The binder covers a surface of a Rhodocyclales glutaredoxin family protein made up of one side of a helix, the strands beside it, and a loop bearing a glutamate and a tryptophan. Hydrophobic side chains share this surface with several charged ones. The binder is an antibody Fv.

Target sequence: MAALRVLIHEWCHLCHDLLTDLAPVARELELSVEVVDLAGEPELEARWGEFVPVVMAGDKALCHYHLDADAVRAHFRNFR

Starting design: VH: EVQLVESGGGLVQPGGSLRLSCAASGFTFSRSGMTWVRQAPGKGLEWVSVIDSDGDTDYADSVKGRFTISRHNSKNTLFLQMNSLRAEDTAVYYCARDIMPGVWSVWGQGTTVTVSS VL: DIQMTQSPSSLSASVGDRVTITCRASQSIGDNLNWYQQKPGKAPKLLIFASVYRLTGAPSRFSGSGSGTDFTLTISSLQPEDFATYYCQQSDEDSPPTFGQGTKLEIK

Computed backbone of the complex, before any changes:
Amino acid sequence: MAALRVLIHEWCHLCHDLLTDLAPVARELELSVEVVDLAGEPELEARWGEFVPVVMAGDKALCHYHLDADAVRAHFRNFR
Amino acid sequence: EVQLVESGGGLVQPGGSLRLSCAASGFTFSRSGMTWVRQAPGKGLEWVSVIDSDGDTDYADSVKGRFTISRHNSKNTLFLQMNSLRAEDTAVYYCARDIMPGVWSVWGQGTTVTVSS
Amino acid sequence: DIQMTQSPSSLSASVGDRVTITCRASQSIGDNLNWYQQKPGKAPKLLIFASVYRLTGAPSRFSGSGSGTDFTLTISSLQPEDFATYYCQQSDEDSPPTFGQGTKLEIK
């Protein structure tokens, strides 16, 4: 099953909103979603902290702050 | 590494008091919500209290008026002051870090409180 | 308060089996359902939150589904280390958090 990672901060209202919007899209595309809490992740915090929440596929950021469902769908269009 | 370590449990008589501590490390404590959850021997889990990053608190009805949650952000420490203890307060008490309100991503090892005559 | 009912209360399964544990809320909680694993003598560990989101550190064989009142935790291929008690817990913002009674999973 193809996978997404979502980078978040704790107690983050934008993160809550993005995850709420992502759930139906991930279900539609049959994607598993792993959530990464940046607390205790200094390297990821340094690279991505100002952009949180970030939706990742592998090392590629597909969108940040707000879900871009079309970007997610486009990235996985070639999976069967 | 994110870590939480509880301390301060022990044996106490009904009507007594006890203060639990939770030492936190590996994350920005002042930005996190923090929670106490307890588990009576052989039983399930029960939420006790939460304190958010702004210091706002909430309590389970079973402990309201008897327990007080607090935090000392410069020392990375969470506290639970337990007064007027009852036999039904006997449990392992865990501190936990809220990644979101009511979602507990990291837990301590627990500290045991026994309330017995 | 919102009551959470888990099924089954206990089960035995073999390594490699697909295991399903269910949780029912007494009223709609949207997606606000979390799953924890607790091994004997240890603190609970968060596996799944908001019904479907797996926290880093939880093995990928764990998945969650459901919304509203009916929720499911699935282990796709049971491993020996999955022997534990599993708890669901609701985090609806208008109610005090509450837990299911637990499901004890025993490995044959």

All structures and outcomes here are predictions from a structural model, plausible but not checked by experiment. Numbering is sequential along each chain and follows no antibody scheme. Binder residues are marked VH or VL, and unmarked residues belong to the target.

At the start, CDR-H3 lies against target I8, E10, W11, H16 and D37. CDR-L2 spans the helix at L19 and A23 and the strand from V33 to V35. Each change is made on the current lead, initially the starting design, and compared with it.

## Design 1: VH I99H

VH I99H has this predicted consequence for complex formation: a large loss. In CDR-H3, the isoleucine rests against I8 and D37 while its backbone hydrogen-bonds to that of W11. With histidine, the binder cannot be placed reliably on the target. A polar, flat ring may fit poorly where an aliphatic side chain meets I8.

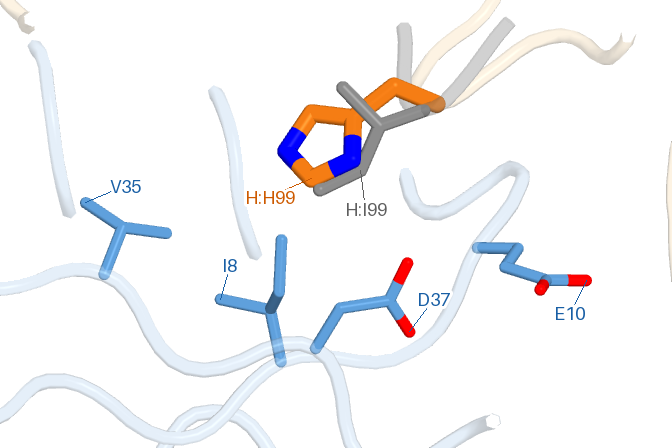
VH I99H, with the old side chain in gray, the new one in orange, and target I8, E10, V35 and D37 in blue. Each close-up shows one of several predicted models, with close polar atoms joined by dashes; the text counts only contacts that most of the models share.

## Design 2: VL Y53T

The VL Y53T variant's predicted binding falls far below the current lead's. This CDR-L2 tyrosine lies across L19, A23, V33 and V35 and hydrogen-bonds to the backbone of L19 and A23. Threonine yields no dependable arrangement of the complex. It keeps a hydroxyl but is probably too short to span helix and strand.

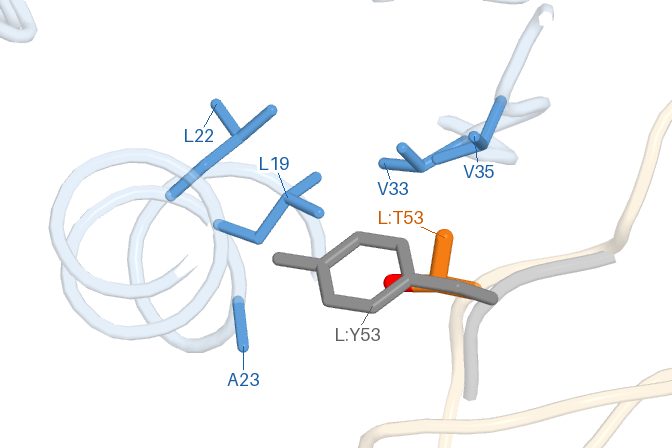
VL Y53T beside target L19, L22, A23, V33 and V35.

## Design 3: VH D98E

With VH D98E, the binder is expected to bind more avidly, and this design becomes the current lead. The CDR-H3 aspartate sits against W11, whereas the longer glutamate only grazes E10 and W11. Elsewhere, a salt bridge appears between VL D31 and R27. The local contacts do not explain the gain, which may reflect a small shift in how the Fv sits.

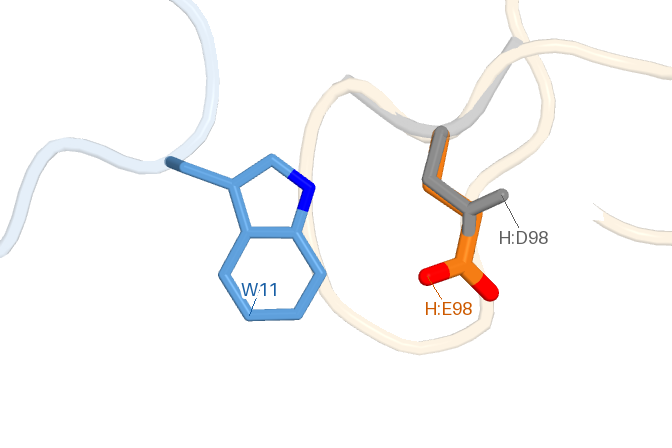
VH D98E next to target W11.

## Design 4: VH G33M

For VH G33M, the computed effect on complex formation is essentially nil. The CDR-H1 glycine hardly reaches W11. Methionine lies against it, and VH M100 gains contact with L19. The added hydrophobic contact brings no evident benefit, so glycine stays.

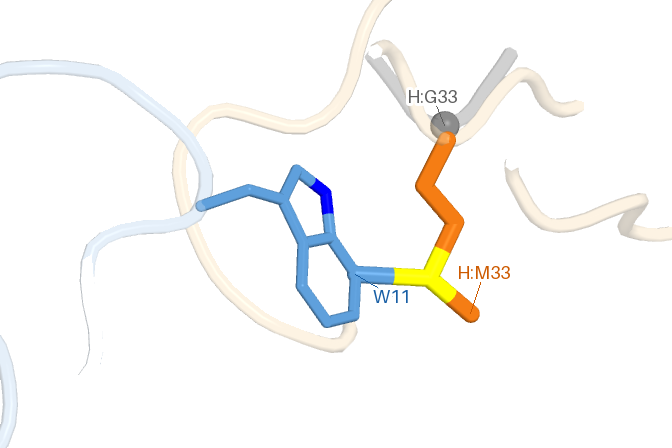
VH G33M with target W11.

## Design 5: VH G26K

The VH G26K variant's modelled binding parallels that of the current lead. This CDR-H1 glycine has no lasting contact with the target, and lysine merely brushes A39. The position seems too peripheral for a charge to matter, and the change is not kept.

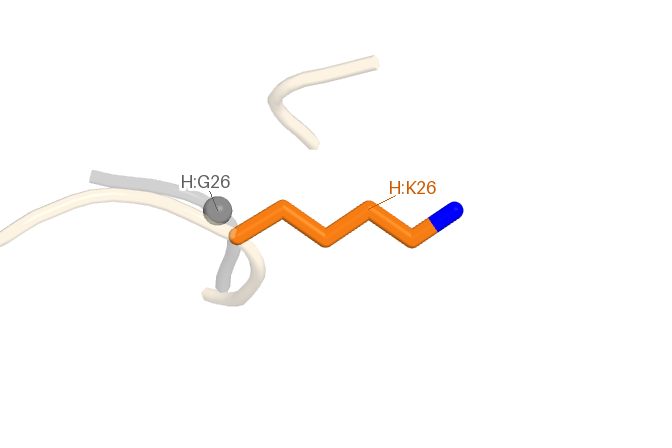
VH G26K, with no target residue near enough to draw.

## Design 6: VL R54E

With VL R54E, the binder is predicted to bind far less avidly. The CDR-L2 arginine pairs its backbone with V33 and V35, while its side chain lies along E34 and forms a salt bridge to it. Glutamate retains only the backbone hydrogen bonds. Losing the E34 interaction is the likely cost, perhaps compounded by repulsion between like charges.

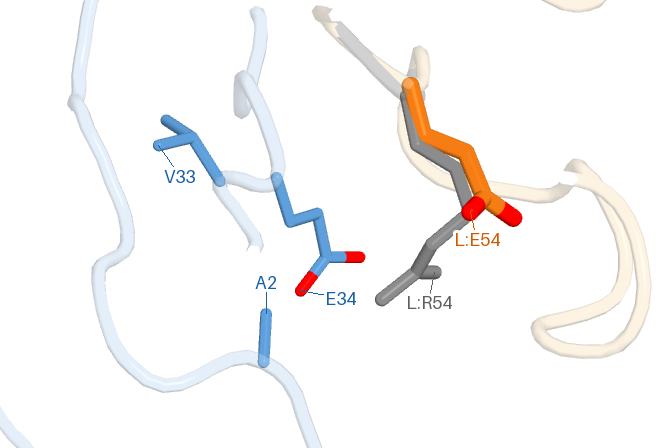
VL R54E near target A2, V33 and E34.

## Design 7: VL Y53W

VL Y53W brings a large predicted loss in complex formation. Tryptophan covers the same residues as tyrosine and adds L22, but the hydrogen bonds to the helix backbone disappear. VL R54 also loses its backbone bond to V33 and its packing against E34, and the VL D31 salt bridge to R27 breaks. The larger ring, lacking a hydroxyl, appears to unsettle its neighbours.

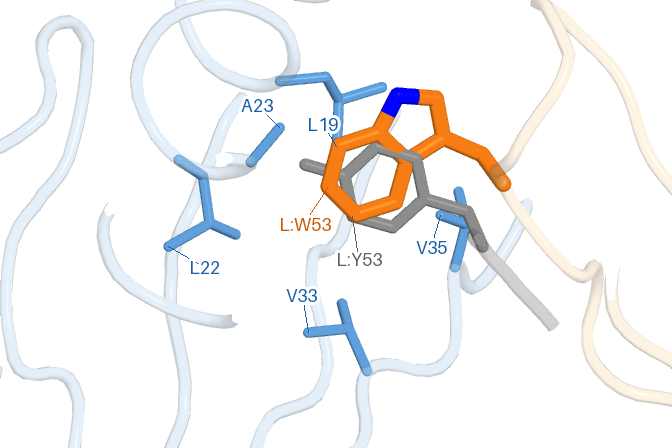
VL Y53W among target L19, L22, A23, V33 and V35.

## Design 8: VH G33Y

In predicted binding, the VH G33Y variant runs about level with the current lead. Like methionine, tyrosine turns a glancing contact with W11 into a close one, and VH M100 again reaches L19. There seems to be room for bulk here but little reward for it, and glycine is retained.

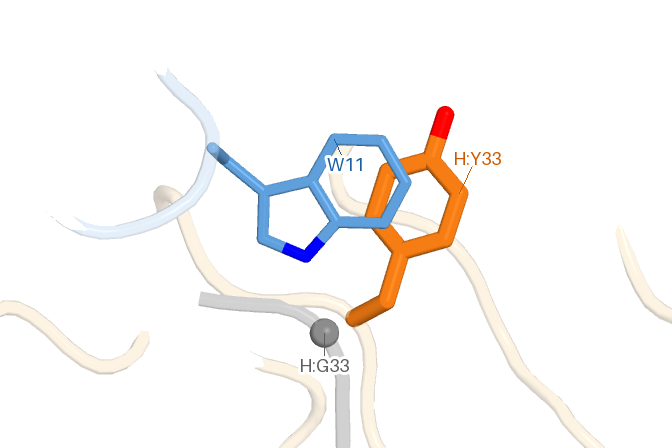
VH G33Y beside target W11.

## Design 9: VL R54V

With VL R54V, the binder is expected to hold the target less tightly. Valine only skims V33, E34 and V35, making neither the arginine's salt bridge nor its backbone hydrogen bonds. A short, uncharged side chain presumably has little to offer E34.

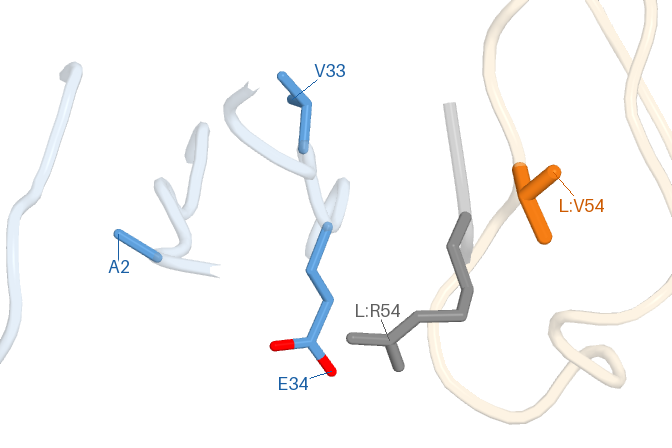
VL R54V with target A2, V33 and E34.

## Design 10: VL Y53V

The modelled consequence of VL Y53V for complex formation is a large loss. No trustworthy placement of the binder emerges once the tyrosine's contacts with helix and strand are removed. Taken with threonine and tryptophan, this suggests that the site needs a ring of suitable size together with a hydroxyl at its tip.

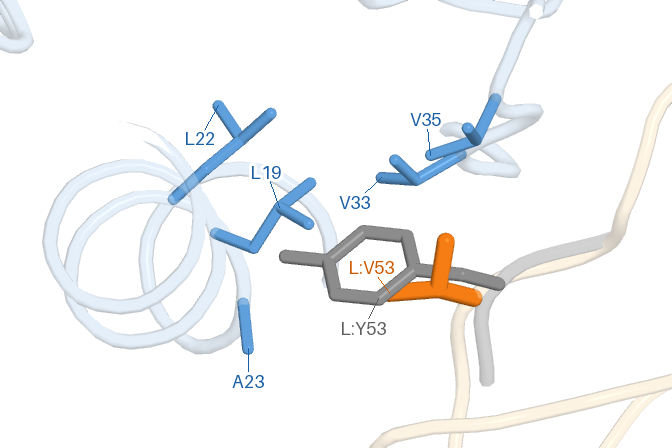
VL Y53V near target L19, L22, A23, V33 and V35.

## Design 11: VH S105Q

The VH S105Q variant underperforms the current lead in predicted binding. Serine and glutamine at this CDR-H3 position each make only faint contact with D37, so the contacts do not account for the decline.

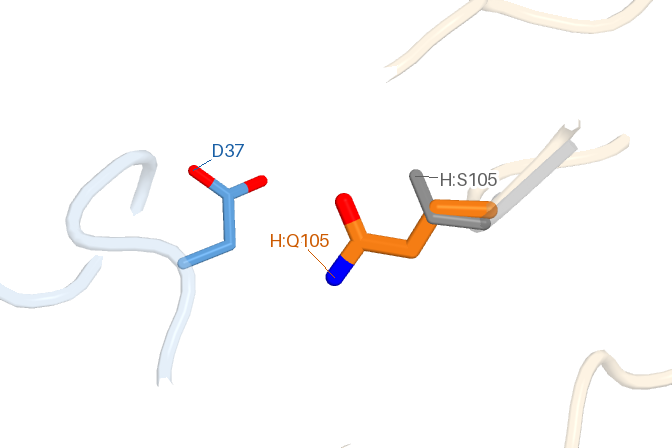
VH S105Q next to target D37.

## Design 12: VH R31S

With VH R31S, the binder is predicted to bind less avidly. The CDR-H1 arginine lightly touches E10 and W11, and serine keeps only the touch on W11. VH R97 stops packing against E10, and the VL D31 salt bridge to R27 is lost. A positive charge near the acidic E10 may help seat the binder even without close contact.

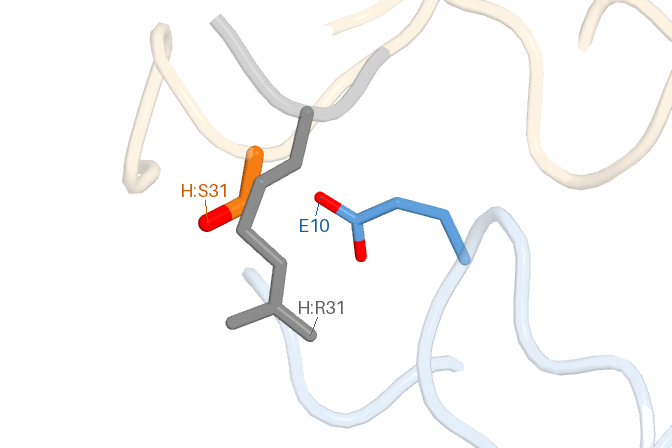
VH R31S beside target E10.

## Design 13: VL T56V

VL T56V makes no appreciable difference to predicted complex formation. The CDR-L2 threonine contacts E34 and V36 and hydrogen-bonds to E34 and the V35 backbone. Valine gives up the side-chain hydrogen bonds but keeps the backbone pairing with V35 and lies against E34, V35 and V36. The VL D31 salt bridge to R27 also goes. Similar shape and added packing may offset these losses. Threonine stays.

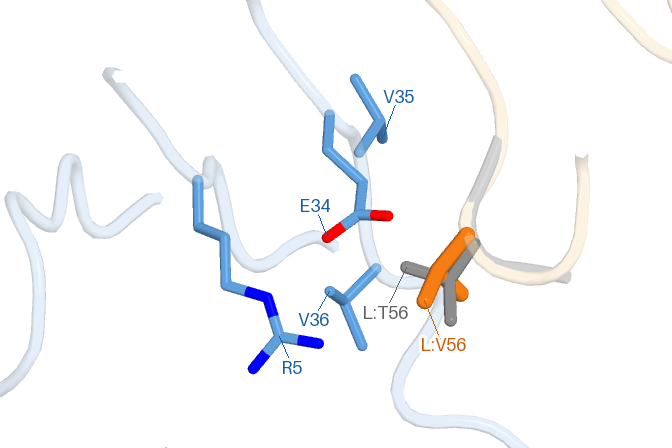
VL T56V with target R5, E34, V35 and V36.

## Design 14: VL R54M

The VL R54M variant's computed binding trails the current lead's by a wide margin. Methionine preserves the backbone bonds to V33 and V35 but does not engage E34, and VL T56 loses contact with V36. Glutamate, valine and methionine all forfeit the salt bridge, which points to the positive charge as important. The contacts leave unclear why valine costs the least.

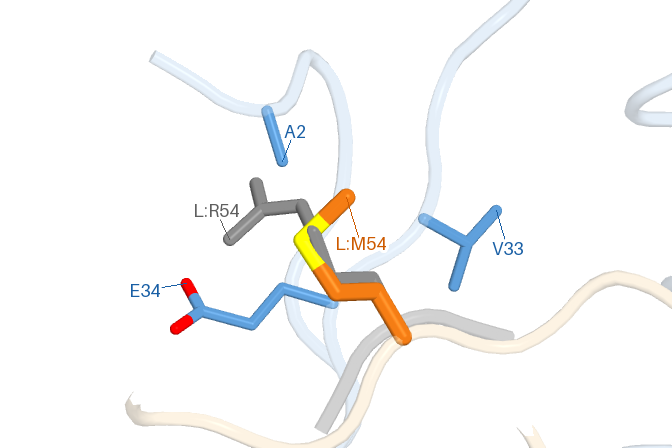
VL R54M beside target A2, V33 and E34.

## Design 15: VH G26R

With VH G26R, the binder is expected to bind much as before. Neither glycine nor arginine makes a sustained contact with the target. As with lysine, the side chain probably lies too far out to contribute, and the change is not kept.

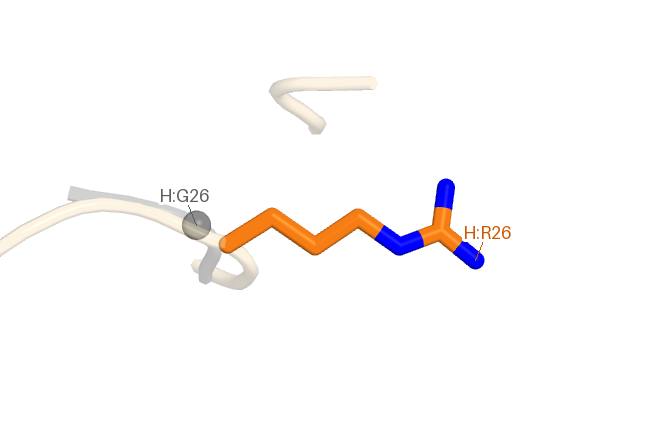
VH G26R, with no target residue within drawing range.

## Design 16: VH F27L

For VH F27L, the predicted effect on complex formation is negligible. This CDR-H1 position has no persistent target contact as phenylalanine or as leucine, which likely explains why the hydrophobic swap is tolerated. The current lead is unchanged.

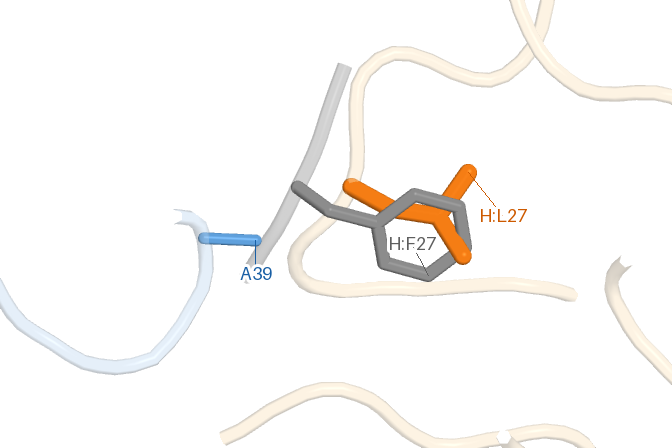
VH F27L with target A39.

## Design 17: VL V52I

The VL V52I variant outperforms the current lead in predicted binding and takes its place. The CDR-L2 valine only just reaches R27 and V33, while isoleucine settles against A23 and R27 on the helix. Its extra carbon plausibly closes a gap beside the alanine and the aliphatic stem of the arginine.

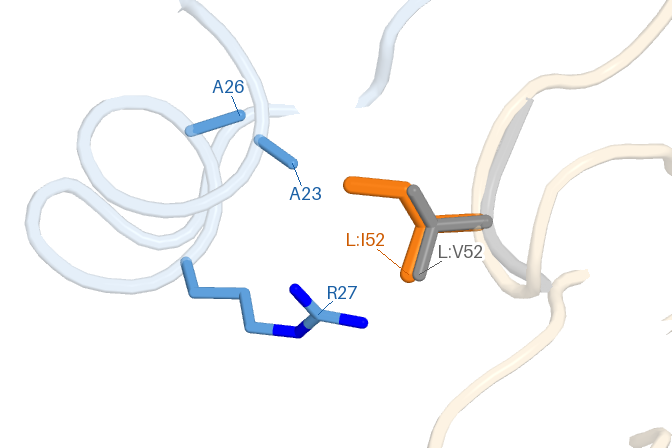
VL V52I near target A23, A26 and R27.

## Design 18: VL D31L

With VL D31L, the binder is predicted to bind more weakly, so aspartate stays. Its salt bridge from CDR-L1 to R27 gives way to slight leucine contacts with A23 and R27. VL I52 no longer rests on R27, nor VH I99 on E10. The charge pair may hold R27 in place for the isoleucine, although design 13 shows that the bridge can be lost without net cost in another setting.

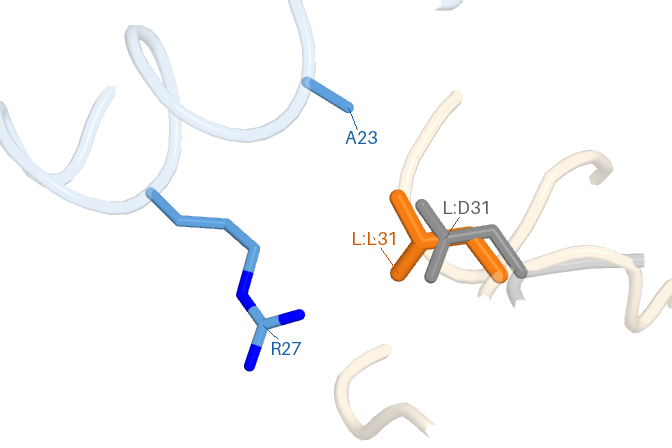
VL D31L beside target A23 and R27.

## The final design

The best design overall is design 17, carrying VH D98E + VL V52I. Its predicted binding is far better than the starting design's, and its interface is modelled with confidence. In this complex, VH E98 does lie against W11, VH S32 hydrogen-bonds to E10, and the backbone of VL G66 hydrogen-bonds to R27.

Final sequence: VH: EVQLVESGGGLVQPGGSLRLSCAASGFTFSRSGMTWVRQAPGKGLEWVSVIDSDGDTDYADSVKGRFTISRHNSKNTLFLQMNSLRAEDTAVYYCAREIMPGVWSVWGQGTTVTVSS VL: DIQMTQSPSSLSASVGDRVTITCRASQSIGDNLNWYQQKPGKAPKLLIFASIYRLTGAPSRFSGSGSGTDFTLTISSLQPEDFATYYCQQSDEDSPPTFGQGTKLEIK

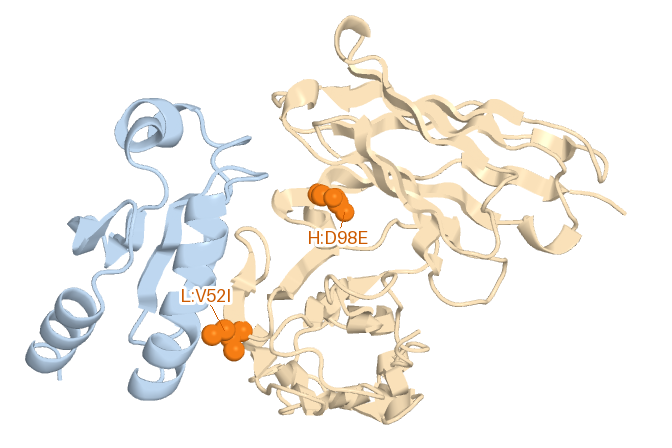
The whole final complex, with the target in pale blue, the binder in pale orange, and the side chains of VH D98E + VL V52I as orange spheres.

## What this target wants

The predictions favor a binder that grips helix and strand through CDR-L2. They call for tyrosine at VL 53, covering the hydrophobic patch while hydrogen-bonding to the helix backbone, and arginine at VL 54, pairing with the strand and answering the charge of E34. At VL 56, threonine and valine serve about equally. Around R27, they favor isoleucine at VL 52 and aspartate at VL 31.

On the heavy-chain side, the favored residues are isoleucine at VH 99 against I8, glutamate at VH 98 beside W11, arginine at VH 31 near E10, and serine over glutamine at VH 105. VH R97 forms salt bridges with E10 and D37, though no change tests it.

The changes to avoid, by these predictions, are shrinking or enlarging VL Y53, putting histidine at VH 99, and removing the charges that face E34, R27 and E10. Extra bulk at VH 33, positive charge at VH 26 and leucine at VH 27 are tolerated but bring no predicted gain.